# A nanobody against a helical patch of arsenate reductase

A phenylalanine on a helix, ringed by acidic side chains, marked the centre of this site on the target, an arsenate reductase (glutaredoxin) from Flavobacteriales. Every structure and binding effect described here came from computational prediction, and none was measured.

Target sequence: MSEYTIYHNPRCSKSREALSYLENNQLKYRVVRYLDEALTFEDLQEVLDKLDIEAIELVRTNEKIWKEQFADKELDEDEIIFSMLEYPQLIQRPIIVLNDRAVIGRPTNQIEELRK

Starting nanobody: QVQLQESGGGSVQAGGSLKLSCAASGRTFKMSFVGWFRQAPGQDREFVATINWEGGTHYADSVKGRFTISRDNAKNTGYLQMNSLKPEDTAVYYCAAFVADEDDPGITYFYWGQGTQVTVSS

The predicted pose of the binder on its target:
Amino acid sequence: MSEYTIYHNPRCSKSREALSYLENNQLKYRVVRYLDEALTFEDLQEVLDKLDIEAIELVRTNEKIWKEQFADKELDEDEIIFSMLEYPQLIQRPIIVLNDRAVIGRPTNQIEELRK
Amino acid sequence: QVQLQESGGGSVQAGGSLKLSCAASGRTFKMSFVGWFRQAPGQDREFVATINWEGGTHYADSVKGRFTISRDNAKNTGYLQMNSLKPEDTAVYYCAAFVADEDDPGITYFYWGQGTQVTVSS
């Protein structure tokens, strides 16, 4: 039976909702608290590949730090990833991974795509 | 204005070692994340290694066990010790870092270095 990974921020309602979805459906999972334990550059590359999105699509662009330091710059993929390592609050959440696929759980029913 | 400058590149035979340095100049307070990237001719730039302020390190699989990233926070300098070098390690190596200004240490800005050539011959 395959194990889900949830990149979790307990202060985020959508992240808590996603965790409850996994529990209520009795799905096997592990939790990564990415604000407490730093992700690596390769971790983010892997997550982006599984999500099948560009790095900018994973960024919470409404964050004050993004608007002040990054929003008006032309950043390449590596620079955006490095920014999310420096400021992990920029990372969109929750991220739910199963095997080689991932979704951003916004809305929470996006997790159903991983079960197909 | 902050600048990052790499040094320590050069030519070595396969199996050799080099130690790269990345020094921040100007009015700097703190180098936060320090990273090394490399780019061979005609290839995309690739991640090599990172070190955070606390000293936590991570490496690309291609260099793990052969390269060691380190830092000297008092000198605002990052290092990349490269051992057991292979011809496929030949590239221009770039350091990258978030660096805080002494006057505004709560805010970091992203910088690239100029690059230093590493050539490994068989």

Numbering is sequential along each chain and follows no antibody scheme. The central phenylalanine was target F82, and in the starting model binder F33, T50, F98 and F110 gathered around it. Nearby, target E86 accepted hydrogen bonds from binder S32 and T108. The nanobody's framework also took part, with F37 and F47 against target F41, R45 paired with target D76 and D78, and W112 hydrogen-bonded to target E79.

Each round made one edit to the template, meaning the best design up to that point.

## CDR1 and CDR3 around target F82 and E86

Round 1 tried S32T, and following this edit the nanobody was predicted to bind more weakly. The CDR1 serine had donated a hydrogen bond to target E86. Threonine keeps the hydroxyl but adds a methyl group, which may have crowded that arrangement, although the variant gave no reliable model to check. The template kept S32.

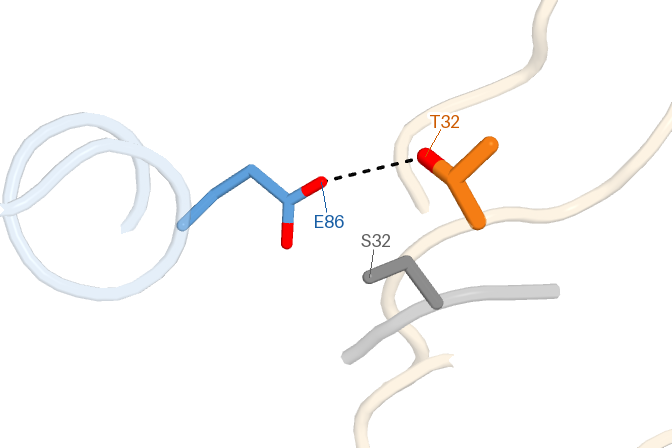
S32T beside target E86, with the old side chain in gray, the new one in orange and target residues in blue. In every panel, a dashed line is a polar contact in that particular model; only those that persist from model to model count as bonds in the text.

Once F110V was introduced in round 2, predicted binding became far looser. In CDR3, F110 had rested against target E79 and F82. The variant could not be placed with confidence, but a short valine probably could not span the surface that the ring had covered. F110 stayed.

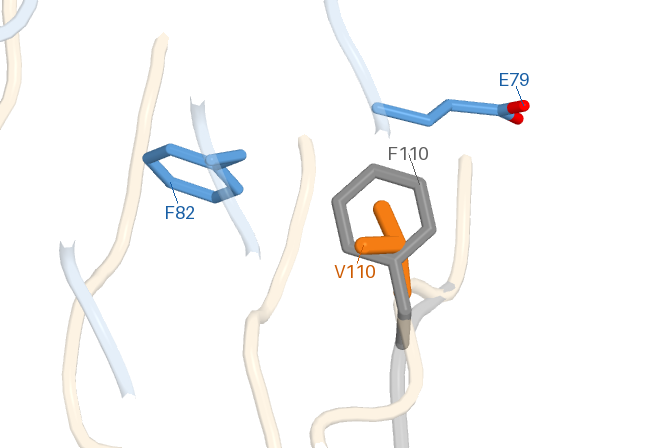
F110V laid onto the earlier design's pose, with target E79 and F82.

In round 3, F33V made predicted binding stronger. The CDR1 phenylalanine had contacted target F82, L85 and E86. Valine gave up L85, kept the others and added a backbone hydrogen bond to E86. Elsewhere, binder F98 reached target Y87, while binder T50 eased off F82. Removing the bulky ring plausibly let the loop's backbone settle against the helix. V33 went into the template.

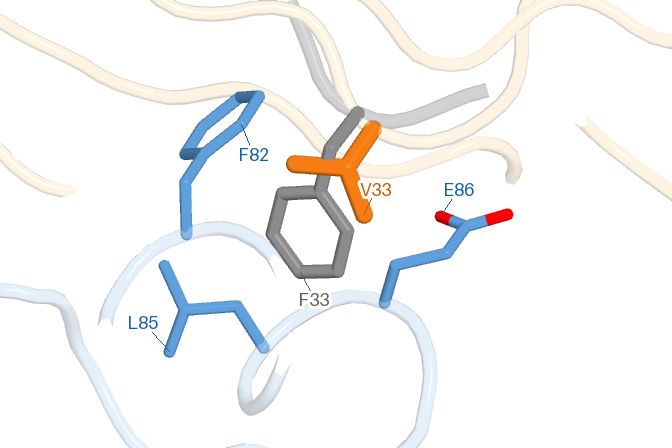
F33V with target F82, L85 and E86.

Following G35R in round 4, the nanobody was expected to bind far more weakly. This glycine at the end of CDR1 had only grazed target F82, and no dependable complex emerged for arginine. A glycine with little contact can still matter by leaving room, and a long, charged side chain probably did not fit so near the target's ring. The edit was dropped.

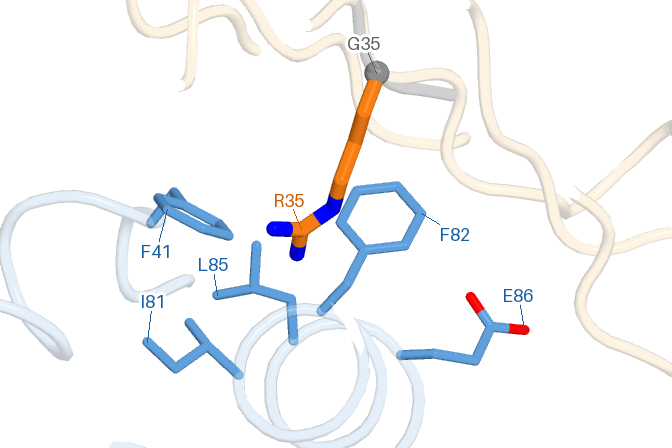
G35R laid onto the earlier design's pose, with target F41, I81, F82, L85 and E86.

## CDR3, from target Q69 to F82

With I107S in place for round 5, modelled binding was far looser. Binder I107 had made only glancing contact with target Q69 and Y87, and the serine variant had no trustworthy pose. Such light contacts did not explain so large a loss. The template was unchanged.

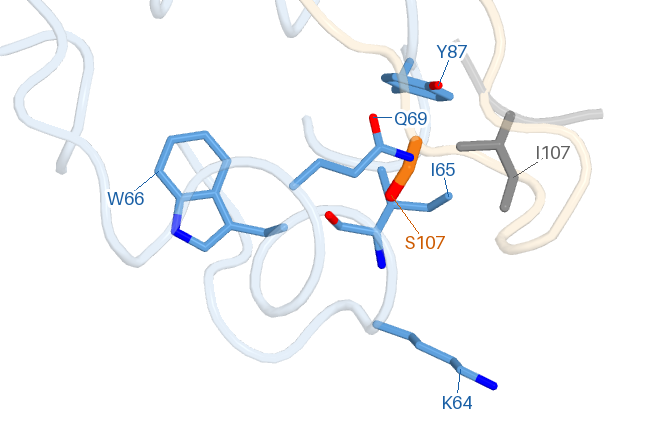
I107S laid onto the earlier design's pose, with target K64, I65, W66, Q69 and Y87.

A96H, in round 6, made computed binding far weaker. At the base of CDR3, the alanine's methyl group had sat directly against target F82. The variant's placement was uncertain, but the likely problem was an imidazole ring in a space suited to a methyl. A96 was retained.

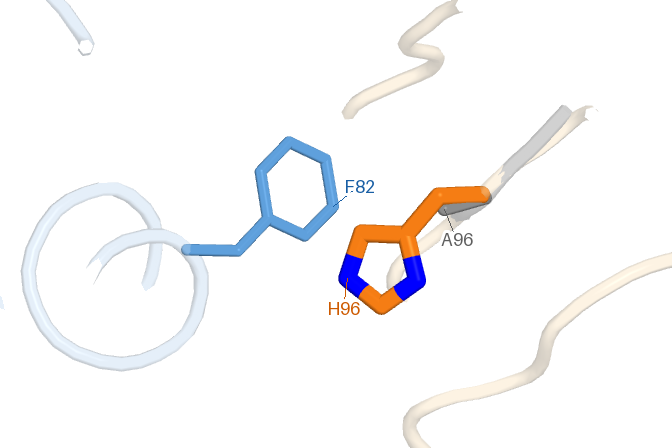
A96H laid onto the earlier design's pose, next to target F82.

After F98L in round 7, the nanobody was predicted to bind far more weakly. This CDR3 ring had lain across target F70, F82, S83, E86 and Y87, a surface rich in aromatics. Leucine yielded no convincing complex, which suggested that hydrophobicity alone could not replace a broad, flat ring. The template kept F98.

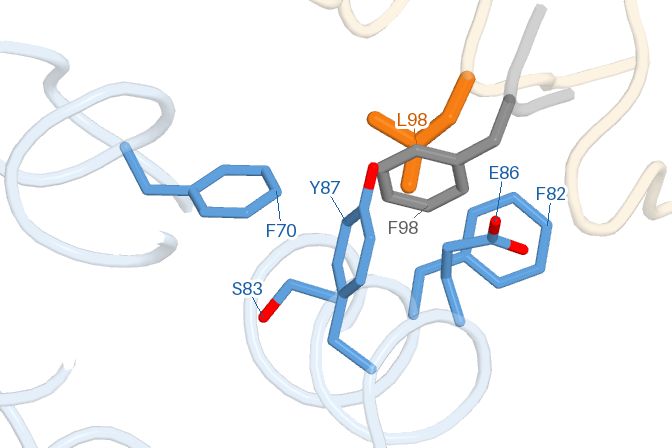
F98L among target F70, F82, S83, E86 and Y87.

Once I107R was made in round 8, the nanobody was predicted to bind more tightly. Where isoleucine had merely brushed target Q69, arginine packed against it. Its longer reach probably helped, and a positive charge may have suited this acidic edge of the site. R107 was carried forward alongside V33.

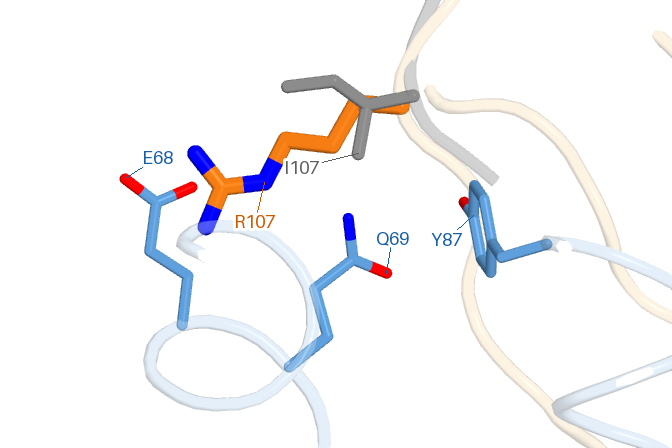
I107R with target E68, Q69 and Y87.

## The neighbours of target E86

In round 9, S32R made predicted binding far weaker. Arginine replaced the serine's hydrogen bond with packing and a salt bridge to target E86. Binder T108 lost its own hydrogen bond to E86, and binder T50 regained contact with target F82. The ion pair looked attractive, but fitting a large side chain here apparently cost more than it returned. S32 stayed.

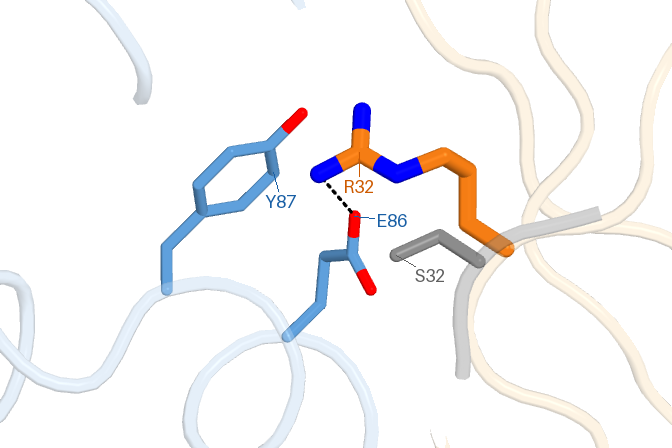
S32R with target E86 and Y87.

Following F98V in round 10, computed binding was far weaker. Valine is even shorter than leucine, and it too gave no reliable pose. It presumably could not cover the stretch from target F70 to Y87 that phenylalanine had occupied, and the edit was discarded.

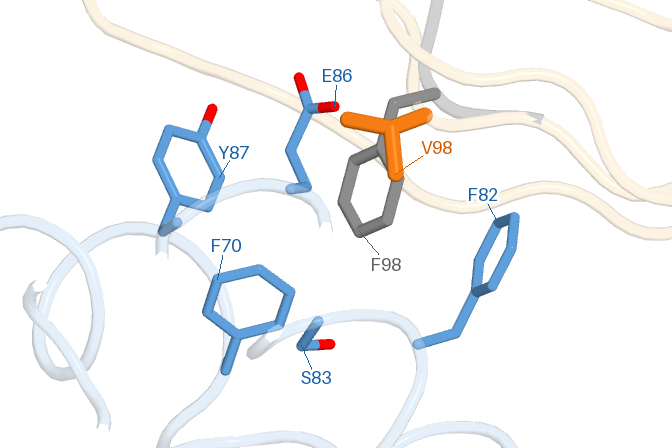
F98V laid onto the earlier design's pose, with target F70, F82, S83, E86 and Y87.

With S32H installed in round 11, the nanobody was expected to bind far more loosely. Histidine kept a hydrogen bond to target E86 and added packing against it, so the contacts alone did not account for the result. Threonine, arginine and histidine are all larger than serine, which pointed to a size limit at this position. The template again kept S32.

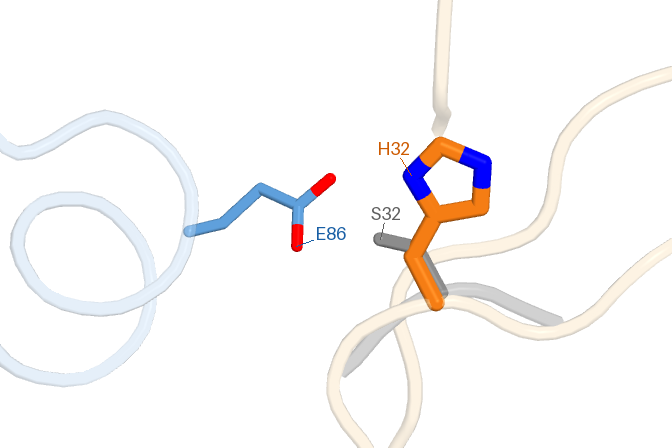
S32H next to target E86.

## The flanks at target Q69 and L85

Y109Q, in round 12, made little difference to predicted binding. Both tyrosine and glutamine only skimmed target Q69, and renewed contact between binder T50 and target F82 brought no clear benefit. This CDR3 position did not seem to need its ring, but with nothing gained, Y109 remained.

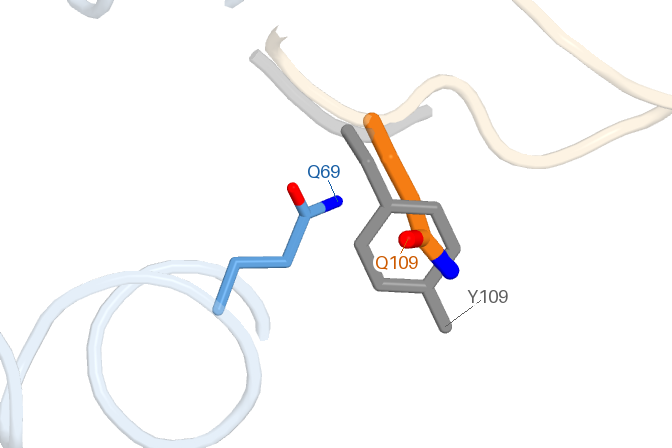
Y109Q beside target Q69.

Following V33L in round 13, the nanobody was predicted to bind far more strongly. Leucine preserved valine's contacts with target F82 and E86, including the backbone hydrogen bond, and also reached target L85. The original phenylalanine had touched L85 without that bond, and valine had made the bond without L85. Leucine apparently had the size and shape to do both, and L33 joined R107 in the template.

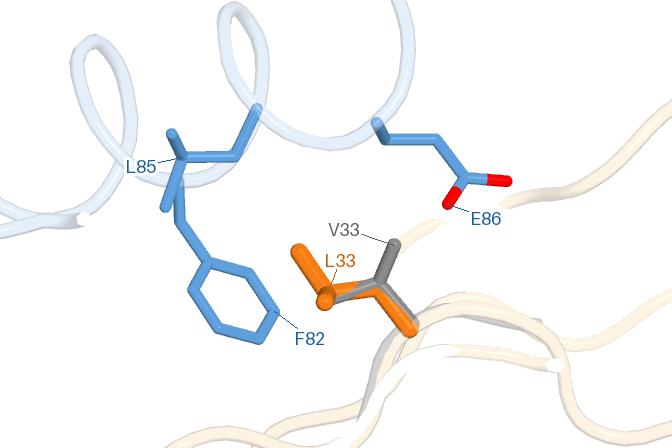
V33L with target F82, L85 and E86.

Once R107G was introduced in round 14, modelled binding was looser. In the current template, R107 lay against target E68 and Q69, forming a salt bridge with the former and a hydrogen bond with the latter. Glycine left only a faint contact with Q69, and binder T108 lost its backbone hydrogen bond to that residue. Together with the serine result, this suggested that a long side chain helped hold the loop against the target. R107 stayed.

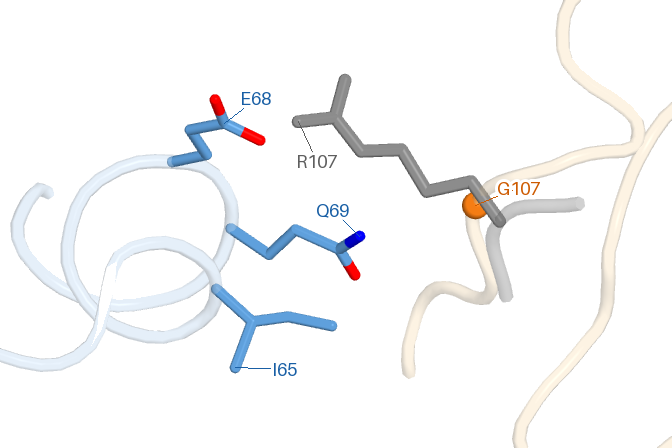
R107G with target I65, E68 and Q69.

## CDR3 near target Y87, and CDR2 near F82

In round 15, T108P left predicted binding about the same. The CDR3 threonine had hydrogen-bonded to target E86 and Y87 through its hydroxyl, and to Q69 and Y87 through its backbone. Proline kept only the backbone bonds. Binder R107 also gained contact with target I65, while binder L33 stopped packing against E86. The hydroxyl seemed dispensable, or its loss was offset, and the template kept T108.

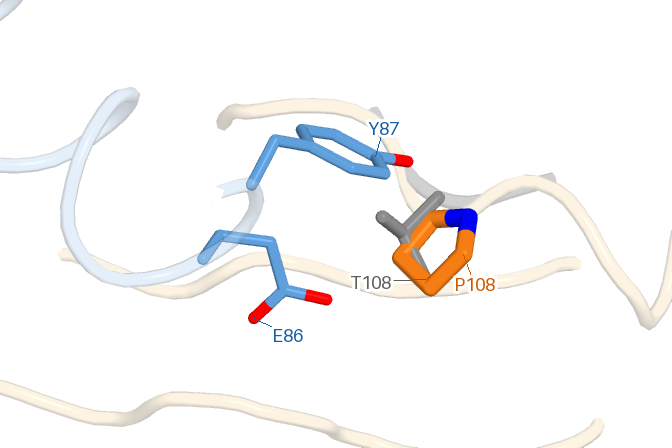
T108P with target E86 and Y87.

After F98R in round 16, the nanobody was computed to bind far more weakly. Arginine still touched target F70 and E86, adding a salt bridge to E86 and a hydrogen bond to Q69, but it abandoned F82, S83 and Y87. The changes spread through the binder: L33 lost its backbone bond to target E86, F37 came off target F82, and F47 came off target E42. Binder T108 gained a hydrogen bond to Q69, and R107 paired with target D72 while approaching the like-charged K73. The new polar contacts apparently could not make up for the disturbed aromatic core, so F98 remained.

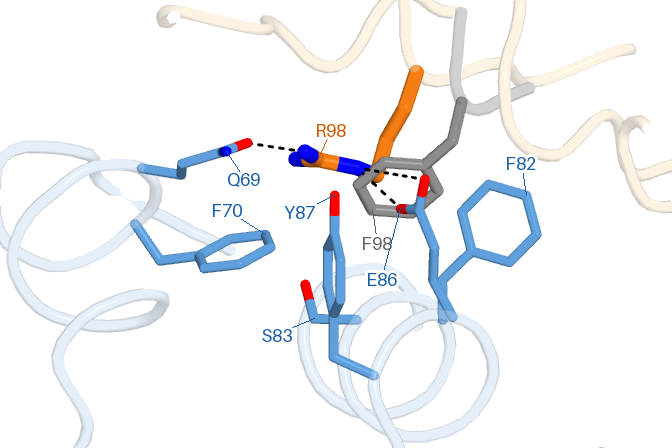
F98R among target Q69, F70, F82, S83, E86 and Y87.

With T50R in place for round 17, predicted binding was far looser. The CDR2 threonine had been only lightly in touch with target F82. Arginine instead hydrogen-bonded to the backbone of target L39, and binder F47 lost its packing against target E42. The longer side chain may have unsettled the neighbouring framework contacts. The edit was not kept.

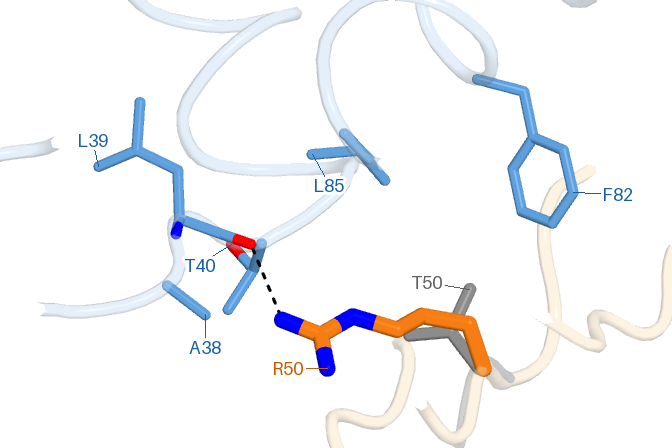
T50R with target A38, L39, T40, F82 and L85.

T108R, in round 18, made no appreciable difference to predicted binding. Arginine lay against target E86 and Y87, formed a salt bridge with E86 and kept the backbone bond to Y87. The hydroxyl's bonds and the backbone bond to target Q69 disappeared, as did the packing of binder L33 against E86. Gains and losses may have cancelled, and T108 stayed.

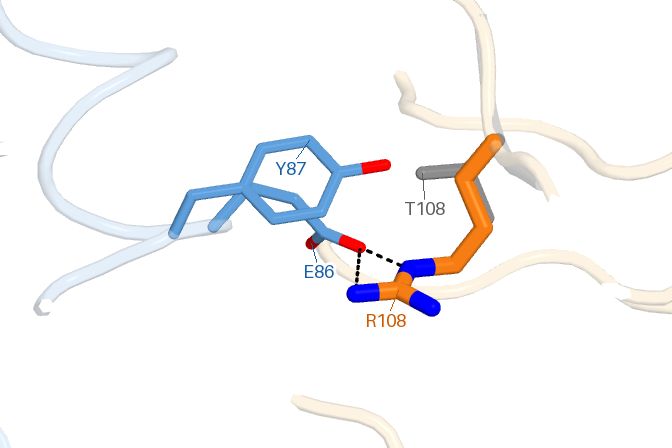
T108R with target E86 and Y87.

## The whole interface

The best design was the template from round 13. It differed from the start by F33L/I107R and was predicted to bind far more strongly, with a confidently modelled interface.

Final nanobody: QVQLQESGGGSVQAGGSLKLSCAASGRTFKMSLVGWFRQAPGQDREFVATINWEGGTHYADSVKGRFTISRDNAKNTGYLQMNSLKPEDTAVYYCAAFVADEDDPGRTYFYWGQGTQVTVSS

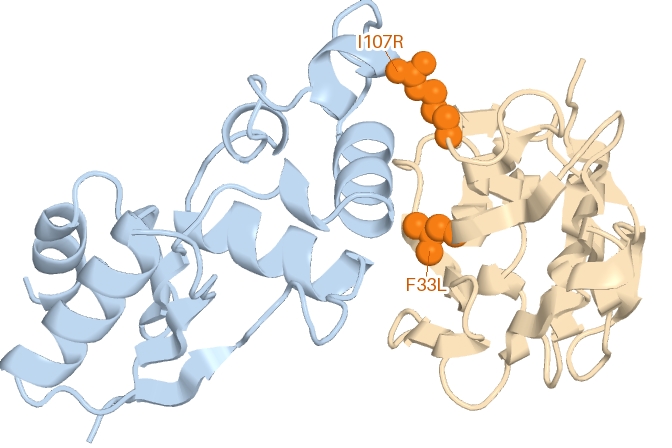
The final complex, with the target in pale blue, the binder in pale orange and the F33L/I107R side chains as orange spheres.

The predictions favored a closely fitted hydrophobic surface around target F82. On the binder, that meant phenylalanines at 98 and 110, and a leucine at 33 that reached target L85 while its backbone bonded to E86. Beside these, they favored keeping S32, G35, T50 and A96 small. At the edge, a long, positive side chain at 107 suited target E68 and Q69, while positions 108 and 109 tolerated the replacements tried. Framework residues F37, R45, F47 and W112 also contacted the target in the final model, but were never edited, so their importance went untested.

The changes to avoid, by these predictions, were shrinking the CDR3 phenylalanines, putting a very small residue at 107, enlarging the small residues beside the core, and adding arginine simply because the target was acidic. Arginine at 32 or 98 formed a salt bridge and still gave far weaker predicted binding. It helped only at 107, where it could apparently reach the target without disturbing the fit around F82.